Editing a minibinder against an (R)-stereoselective amidase

The target is an (R)-stereoselective amidase from Pseudomonadota, possibly a single domain of the enzyme. Its site consists of largely nonpolar beta strands and the loops beside them. Every structure and binding outcome described here is computed rather than measured.

Target sequence: MLVAIRNGEIIAAYEKLHLYDAFAMQESQRVNPGHVIPPLIEVAGMKVGLMTCYDVRFPELARRLVLDGAEVLVLPAAWVKGPLKEMHWELLTRARALENTCYMVAVGECGPRNIGNSLVVDPLGVAVANAAESPALLFADLDPERVAYARQVLPVLENRRFARPELN

Starting binder, 78 residues: SSFSALLDRIRRQLRASPSIDPDLLRELEEALDAAEELDDGVPLSDGDDADPVLFYAPGSAPFPIFYGGRVYLFQSAR

Predicted starting complex, target first:
């Protein structure tokens, strides 16, 4: 479960919609999937959508959150090492930001099992902060004017032909 | 540092909360301690009256902290 906390209070909770049943793992044997698209959280005048880990492999969630008004997506993850895993992580996080003209804030563990490579991607797919494989503290300024600019010059949401993803 | 002061403010808010259970508090404080160990003078944004917001996934990953139009990320080996 992912929680948003403000002033010591849990203001939102997200039960993971996509359980990791892949690469010989079966998360569904230990937890139940969520049934609710998470609410957006307003932070400093920007709306933030909640995602976690395996969710990034499913473009429908990110699109739905952005259609609901998200300008930033947060993606905490323990992205495990393996063949092509860094490439998938970077490809997917940048794609989700660009295709939805939103920020992506992707935070991962590093160490012996996990890839690190936490990053912030802007609404045009530019990585504006990126860690390597080692422990690091990073920051990025999130600019609502950058989101507005991206949506003006690349109006993919307005031009879409598939109206809205729906949760089963 | 000023990031360290932000983390102390978050700690005080969590410790004062009636809705944060002791196990979650312990996990959050361990994560904030890990973030503080990585701080090497990171500046705060302008926004001393803003409430920080954090997005925490228990048992899986470090988390982002939003404060004053800025997001702080830490990645640790834990």
């Amino acid at each position: 479960m992912l929680v948003a906390i403000r002033n010591g209070e849990i203001i939102a909770a997200y039960e993971k919609l996509h359980l990791y049943d892949a690469f010989a793992m079966q998360e569904s044997q230990r937890v139940n999937p969520g049934h609710v698209i998470p609410p957006l959280i307003e932070v400093a005048g920007m709306k933030v959508g909640l995602m976690t880990c395996y969710d990034v492999r499913f473009p429908e969630l990110a699109r739905r959150l952005v259609l609901d008004g998200a300008e930033v997506l947060v993606l905490p993850a323990a992205w495990v090492k393996g063949p092509l895993k860094e490439m998938h992580w970077e490809l997917l996080t940048r794609a989700r930001a660009l295709e939805n003209t939103c920020y992506m804030v992707a935070v991962g563990e590093c160490g012996p099992r996990n890839i690190g490579n936490s990053l912030v991607v802007d609404p045009l797919g530019v990585a504006v902060a990126n860690a390597a494989e080692s422990p690091a503290l990073l920051f990025a300024d999130l600019d609502p004017e950058r989101v507005a600019y991206a949506r003006q010059v690349l109006p993919v949401l307005e031009n879409r032909r598939f109206a809205r993803p729906e949760l089963n | 540092s000023s990031f360290s002061a932000l983390l102390d403010r978050i700690r005080r808010q969590l410790r004062a909360s009636p809705s944060i259970d002791p196990d979650l508090l312990r996990e959050l404080e361990e994560a904030l301690d890990a973030a503080e160990e990585l701080d090497d003078g990171v500046p705060l944004s302008d926004g001393d009256d803003a409430d920080p917001v954090l997005f925490y996934a228990p048992g899986s990953a470090p988390f982002p902290i939003f404060y004053g139009g800025r997001v702080y990320l830490f990645q640790s080996a834990r």

The binder's first strand pairs with the backbone of target V3 and I5, and its third strand runs along target A136 to L142. Its second strand lies over a group of target valines, and its two helices add side-chain contacts.

The first design makes Q75R and S76V in the binder's third strand. On this prediction, they would make binding much weaker. Q75 hydrogen-bonds to target S118 and the backbone of N117, S118, A132, S134 and A136. Arginine loses these bonds and rests against target E109 and C110, perhaps because it is too long to fit. V76 also loses the backbone bond to target C110, so either edit may contribute.

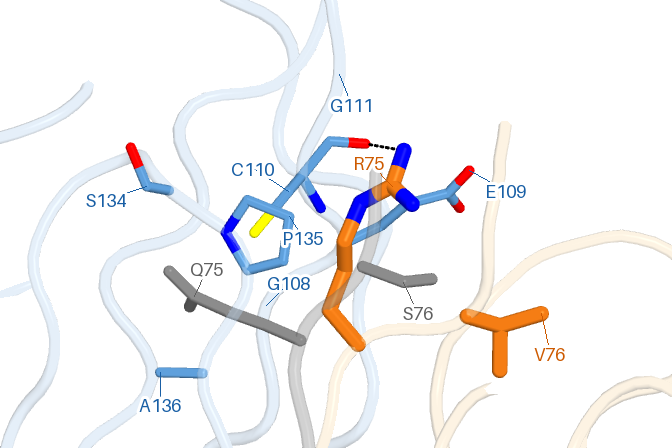
Q75R and S76V near target E109, C110 and A136, with old side chains gray, new ones orange and target residues blue. Throughout, dashed lines are the polar contacts of just the one model drawn; the text goes by what most predictions agree on, which may be fewer bonds.

Back on the starting binder, the next design combines F66A in the second strand with Q75M. Here the pair lowers predicted binding. F66 covers target V43, V48, V72, V74 and L142, whereas alanine hardly reaches V43. M75 keeps the backbone bond to target A136, but has no amide to reproduce glutamine's bonds to the loops.

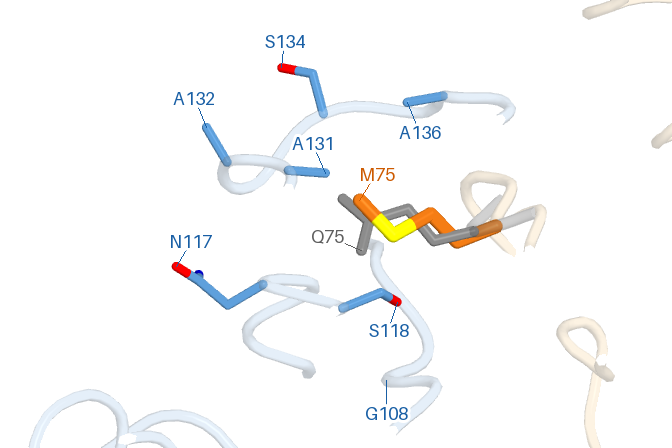
Q75M among target N117, S118, A132 and S134.

Next comes the I20M, V53F, F55I and A77E variant. The computed verdict is an equivalent binder. In the first strand, F53 adds target A4, I11 and I41 to its contacts, while I55 gives up I41 and V48 but holds A4, L50 and V74. The gain may offset the loss. Elsewhere, loop residue M20 leaves target I10, and E77 reaches target G111.

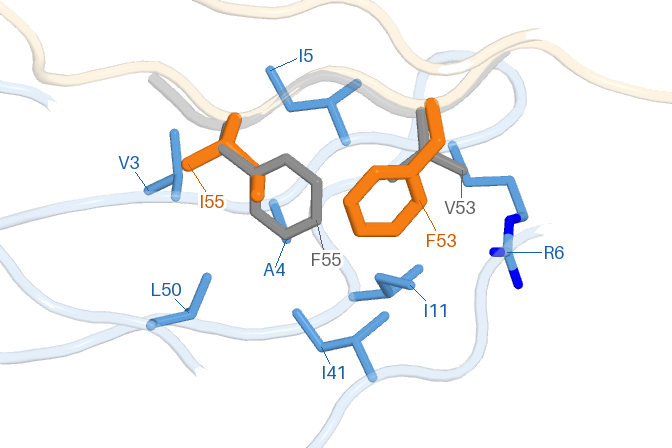
F55I and V53F beside target A4, R6, I11, I41 and L50.

The verdict on L38R, F55L, G69M and R70F is unchanged predicted binding. L55 still meets target A4, L50 and V74, suggesting that this nonpolar patch does not require a ring. In the second helix, R38 stays against target P135. M69 adds target P144, and F70 stays on target F139 while losing the salt bridge to D141.

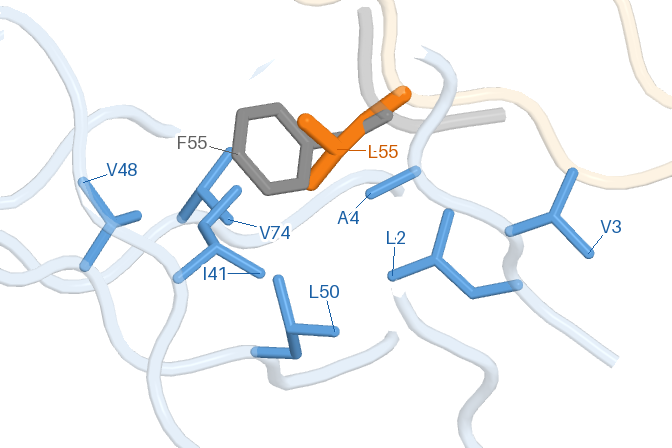
F55L facing target L2, A4, L50 and V74.

Another design makes Q13L, R70V, Q75R and A77R. On this prediction, binding would be far weaker. R75 again lacks glutamine's bonds to the target loops. In the first helix, L13 cannot keep the hydrogen bond to target N7, while V70 loses the salt bridge and R77 only grazes target C110. The recurrence of Q75R casts suspicion on it without isolating it.

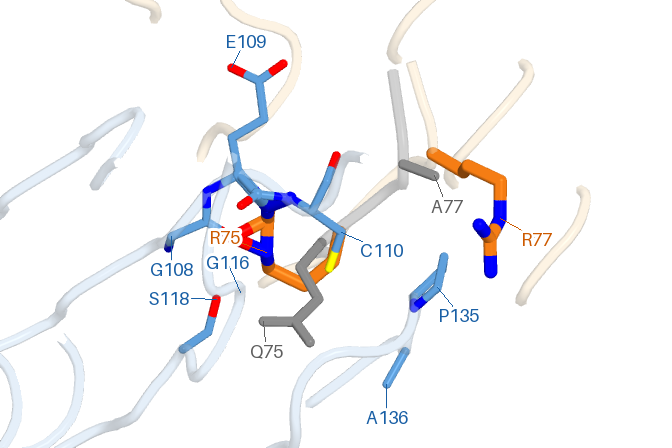
Q75R and A77R near target G108, C110, S118 and P135.

The next edits are L38D and L54S. Here they lower modelled binding. L38 lies against target P135 and A136, a nonpolar surface that the short, charged aspartate scarcely reaches. S54 preserves the first strand's backbone bond to target I5 but loses leucine's packing there. Less buried nonpolar surface is a plausible cause.

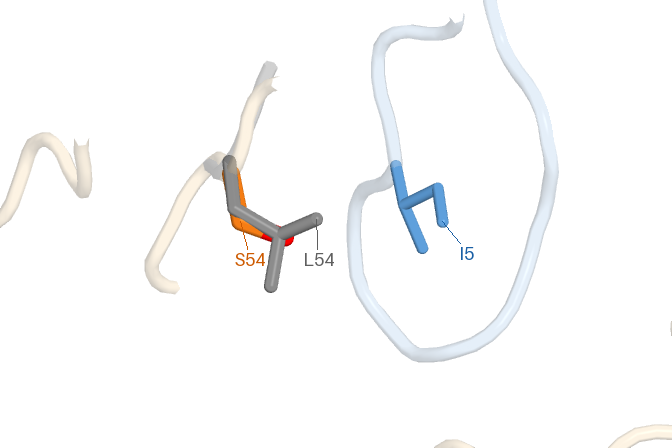
L54S beside target I5.

For the F74N and S76A variant, the predicted verdict is an equivalent binder. Both old and new side chains at binder position 74 only brush target V107, A136 and L137, so there is little to lose. A76 keeps the bond to target C110, which runs between backbones and needs no serine hydroxyl.

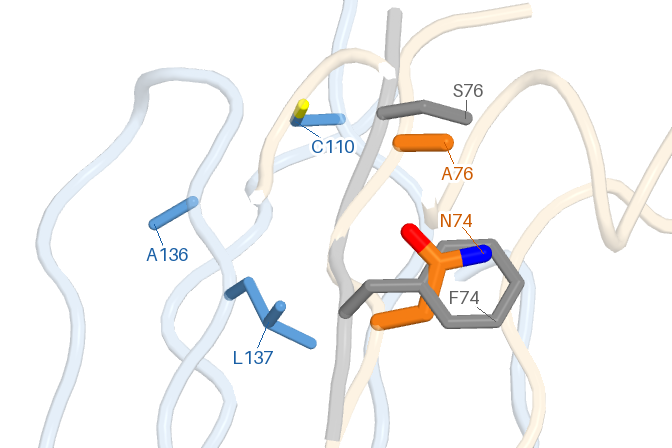
S76A and F74N near target C110, A136 and L137.

The verdict on F3L and Q75D is unchanged computed binding. In the first helix, leucine takes over phenylalanine's contact with target L137. D75 reaches less of the target loops than glutamine does, but still hydrogen-bonds to both the side chain and backbone of target S118. A compact polar group that satisfies this serine may be enough.

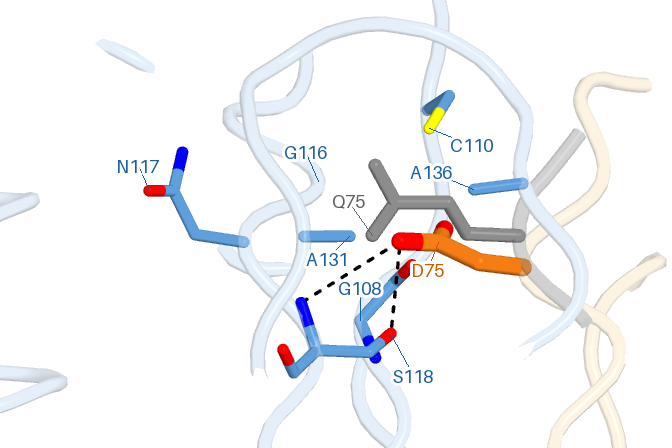
Q75D among target G116, N117, S118 and A136.

The following design pairs P18Y with F66R. On this prediction, binding would be no different. Loop residue Y18 gains a hydrogen bond to target E9 through its backbone, while R66 abandons the valine-rich patch. New contacts from binder L14 and I20 to target I5 may compensate, or the ring at position 66 may matter less than its contacts suggest. The starting binder remains the best design so far.

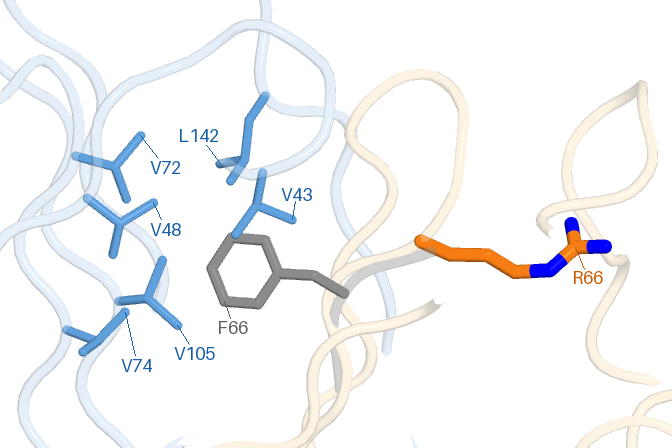
F66R with target V43, V48, V74 and L142.

Next are L38F in the second helix and P64A in the second strand. Here they raise predicted binding. The local contacts do not explain this: F38 keeps target P135 but loses A136, and A64 has less contact with target V105 and V107 than proline had. Proline fits beta strands poorly, so replacing it may relax the backbone. Elsewhere, binder L14, P58 and S60 gain contacts with target I5, V3 and E109, respectively. Both edits carry forward into the best design so far.

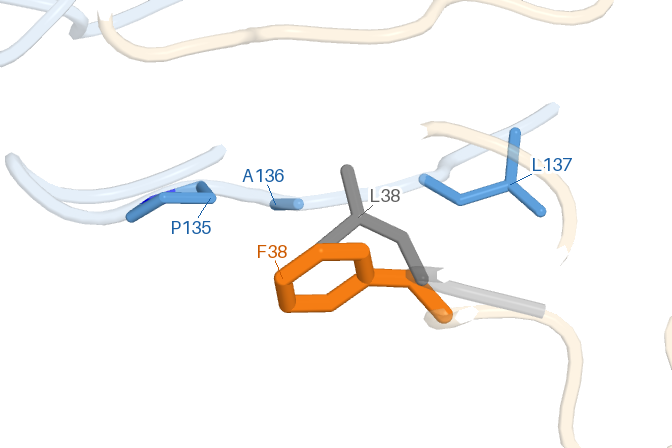
L38F beside target P135, A136 and L137.

On that background comes the F38L, A64V, F66I and S76A variant. The computed verdict is an improved binder. V64 packs against target V74, V105 and V107, and I66 holds target V43, V48 and L142. Both side chains are beta-branched and nonpolar, which probably suits a strand lying over valines. The restored L38 regains target A136, and A76 keeps its backbone bond. No single edit can take the credit, and all are kept in the new best design so far.

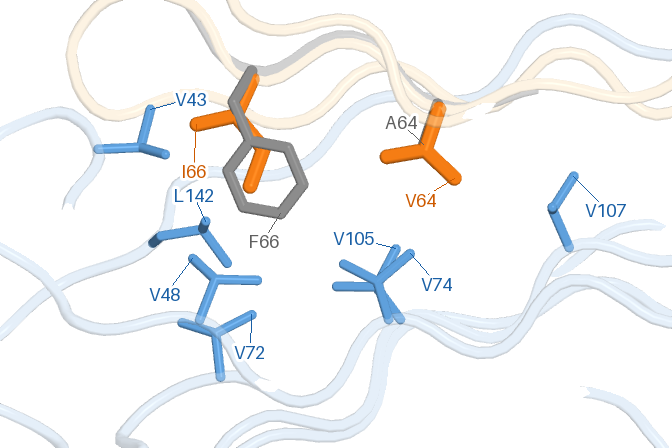
F66I and A64V over target V43, V48, V74, V105 and V107.

The verdict on Q13M, I20E, F55V and F63A is reduced predicted binding against that design. M13 loses the hydrogen bond to target N7, and charged E20 loosens the loop's packing on target G8 and I10. V55 keeps target L50 and V74 and gains L2, but loses A4 and V48, so valine may be too small. Binder position 63 makes little contact either way.

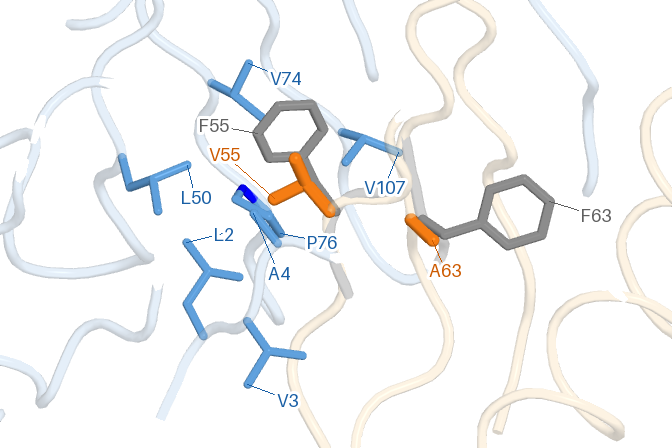
F55V and F63A near target A4, L50, V74 and V107.

The next design makes the loop edits P62M and G69M. On this prediction, they would leave binding about the same. M62 extends to target P76 and A77, and M69 adds target A44, M46 and P144 while keeping its backbone bond to L142. The added contact may only repay the cost of ordering flexible methionines. Neither edit is kept.

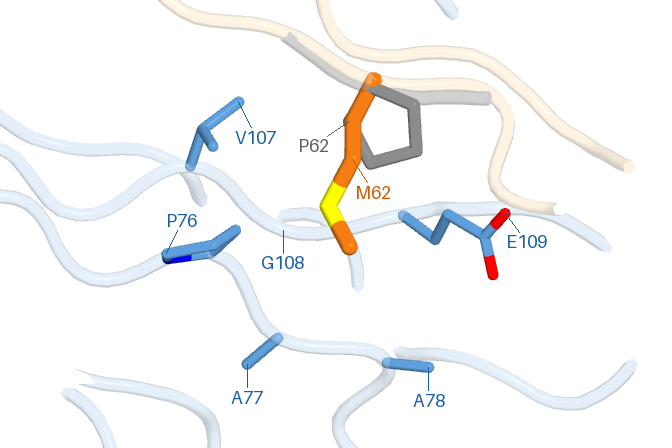
P62M beside target P76, A77, V107 and E109.

Then come S19L, I20L, F55R and A76L. Here the edits sharply lower modelled binding. R55 loses close packing with target A4, V48, L50 and V74, nonpolar side chains that offer its charge no partner. The loop leucines lose their predecessors' contacts with target G8 and I10, and binder Q13 leaves target N7. L76 keeps its backbone bond to target C110.

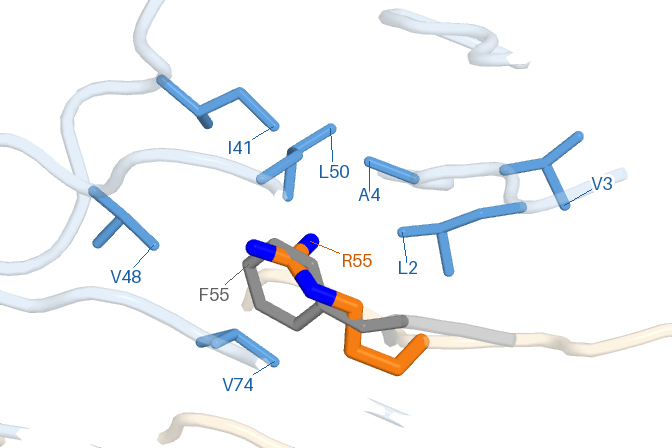
F55R facing target A4, V48, L50 and V74.

For the F63V, L73M, Q75V and A76N variant, the predicted verdict is an impaired binder. V75 cannot make glutamine's side-chain hydrogen bonds, and N76 loses the backbone bond to target C110. These seem the likelier causes, since M73 still lies against target V107, V120 and L138, and binder position 63 remains marginal.

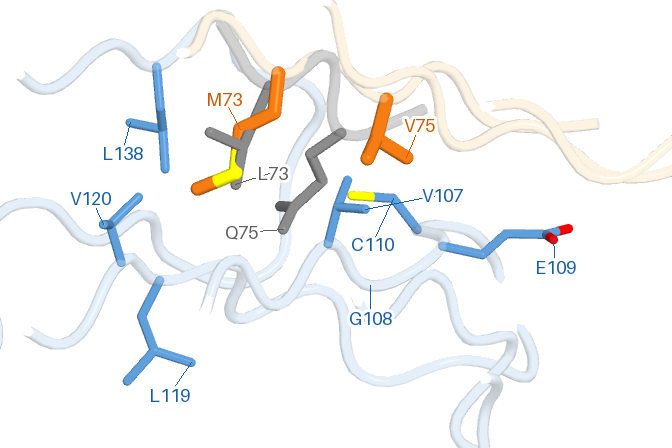
Q75V and L73M near target V107, C110, V120 and L138.

The verdict on S17T, L28I, L54I and A76G is unchanged computed binding. T17 retains a hydroxyl and the bond to the backbone of target G8. I28, like the leucine it replaces in the second helix, only skims target I5, while I54 adds packing there. G76 keeps the backbone bond to target C110. These conservative edits are not carried forward.

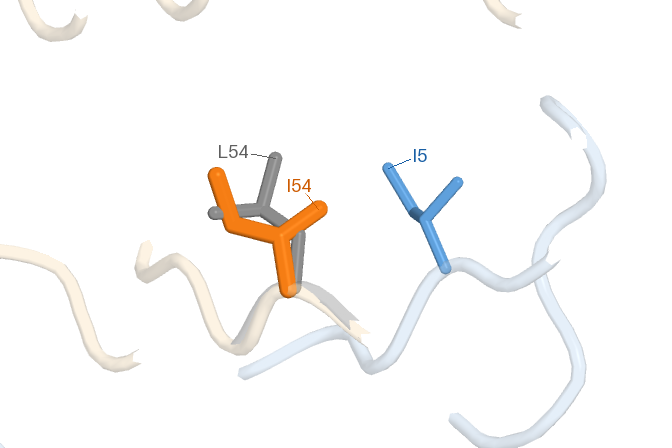
L54I beside target I5.

Another design combines L28F, L54Y, V64Q and Q75I. On this prediction, they would make binding much weaker. Both new rings rest on target I5. Q64 retains valine's contacts with target V74, V105 and V107, but puts a polar amide among them. I75 has the opposite mismatch, placing hydrocarbon against target S118 and losing the bonds to the loops. Either could leave polar groups buried without partners.

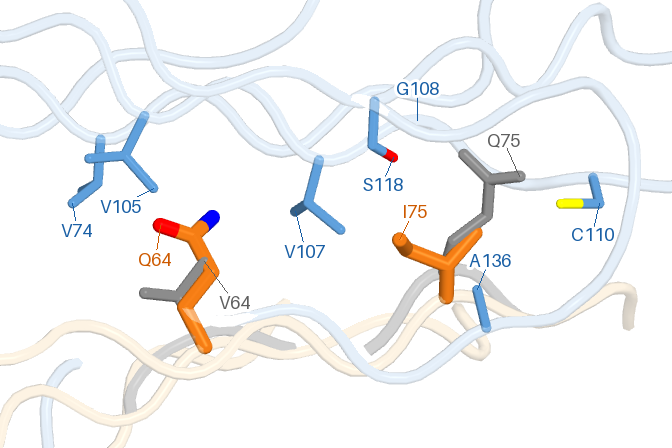
Q75I and V64Q with target V74, V105, V107 and S118.

The best design overall is the one produced by F38L, A64V, F66I and S76A. It differs from the start by P64V, F66I and S76A, is predicted to bind better, and has a confidently modelled interface.

Final sequence: SSFSALLDRIRRQLRASPSIDPDLLRELEEALDAAEELDDGVPLSDGDDADPVLFYAPGSAPFVIIYGGRVYLFQAAR

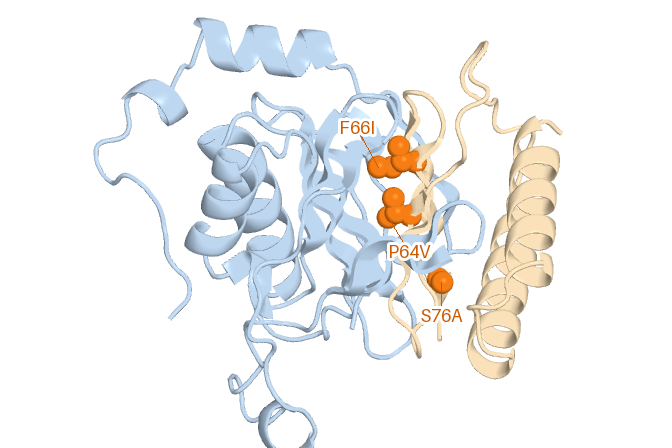
The whole final complex, with the target pale blue, the binder pale orange and the side chains that differ from the start as orange spheres.

Against this target, the predictions favor a binder that pairs backbones along both strand edges, through binder positions 54 and 56 on one side and 69, 71, 73 and 75 on the other, and covers the surface between with nonpolar side chains. They favor phenylalanine, leucine or isoleucine at binder position 55, and valine at 64 together with isoleucine at 66, alongside V71 and L73. Position 75 appears to need a compact hydrogen-bonding partner for target S118, either glutamine or aspartate. Serine, alanine and glycine all suit binder position 76, and leucine or phenylalanine suits 38.

Because the edits come in groups, the choices to avoid are inferences. The predictions most consistently disfavor arginine or a nonpolar residue at binder position 75. They also lean against arginine or valine at 55, anything larger than serine at 76 and, more tentatively, glutamine at 64 or aspartate at 38 with serine at 54.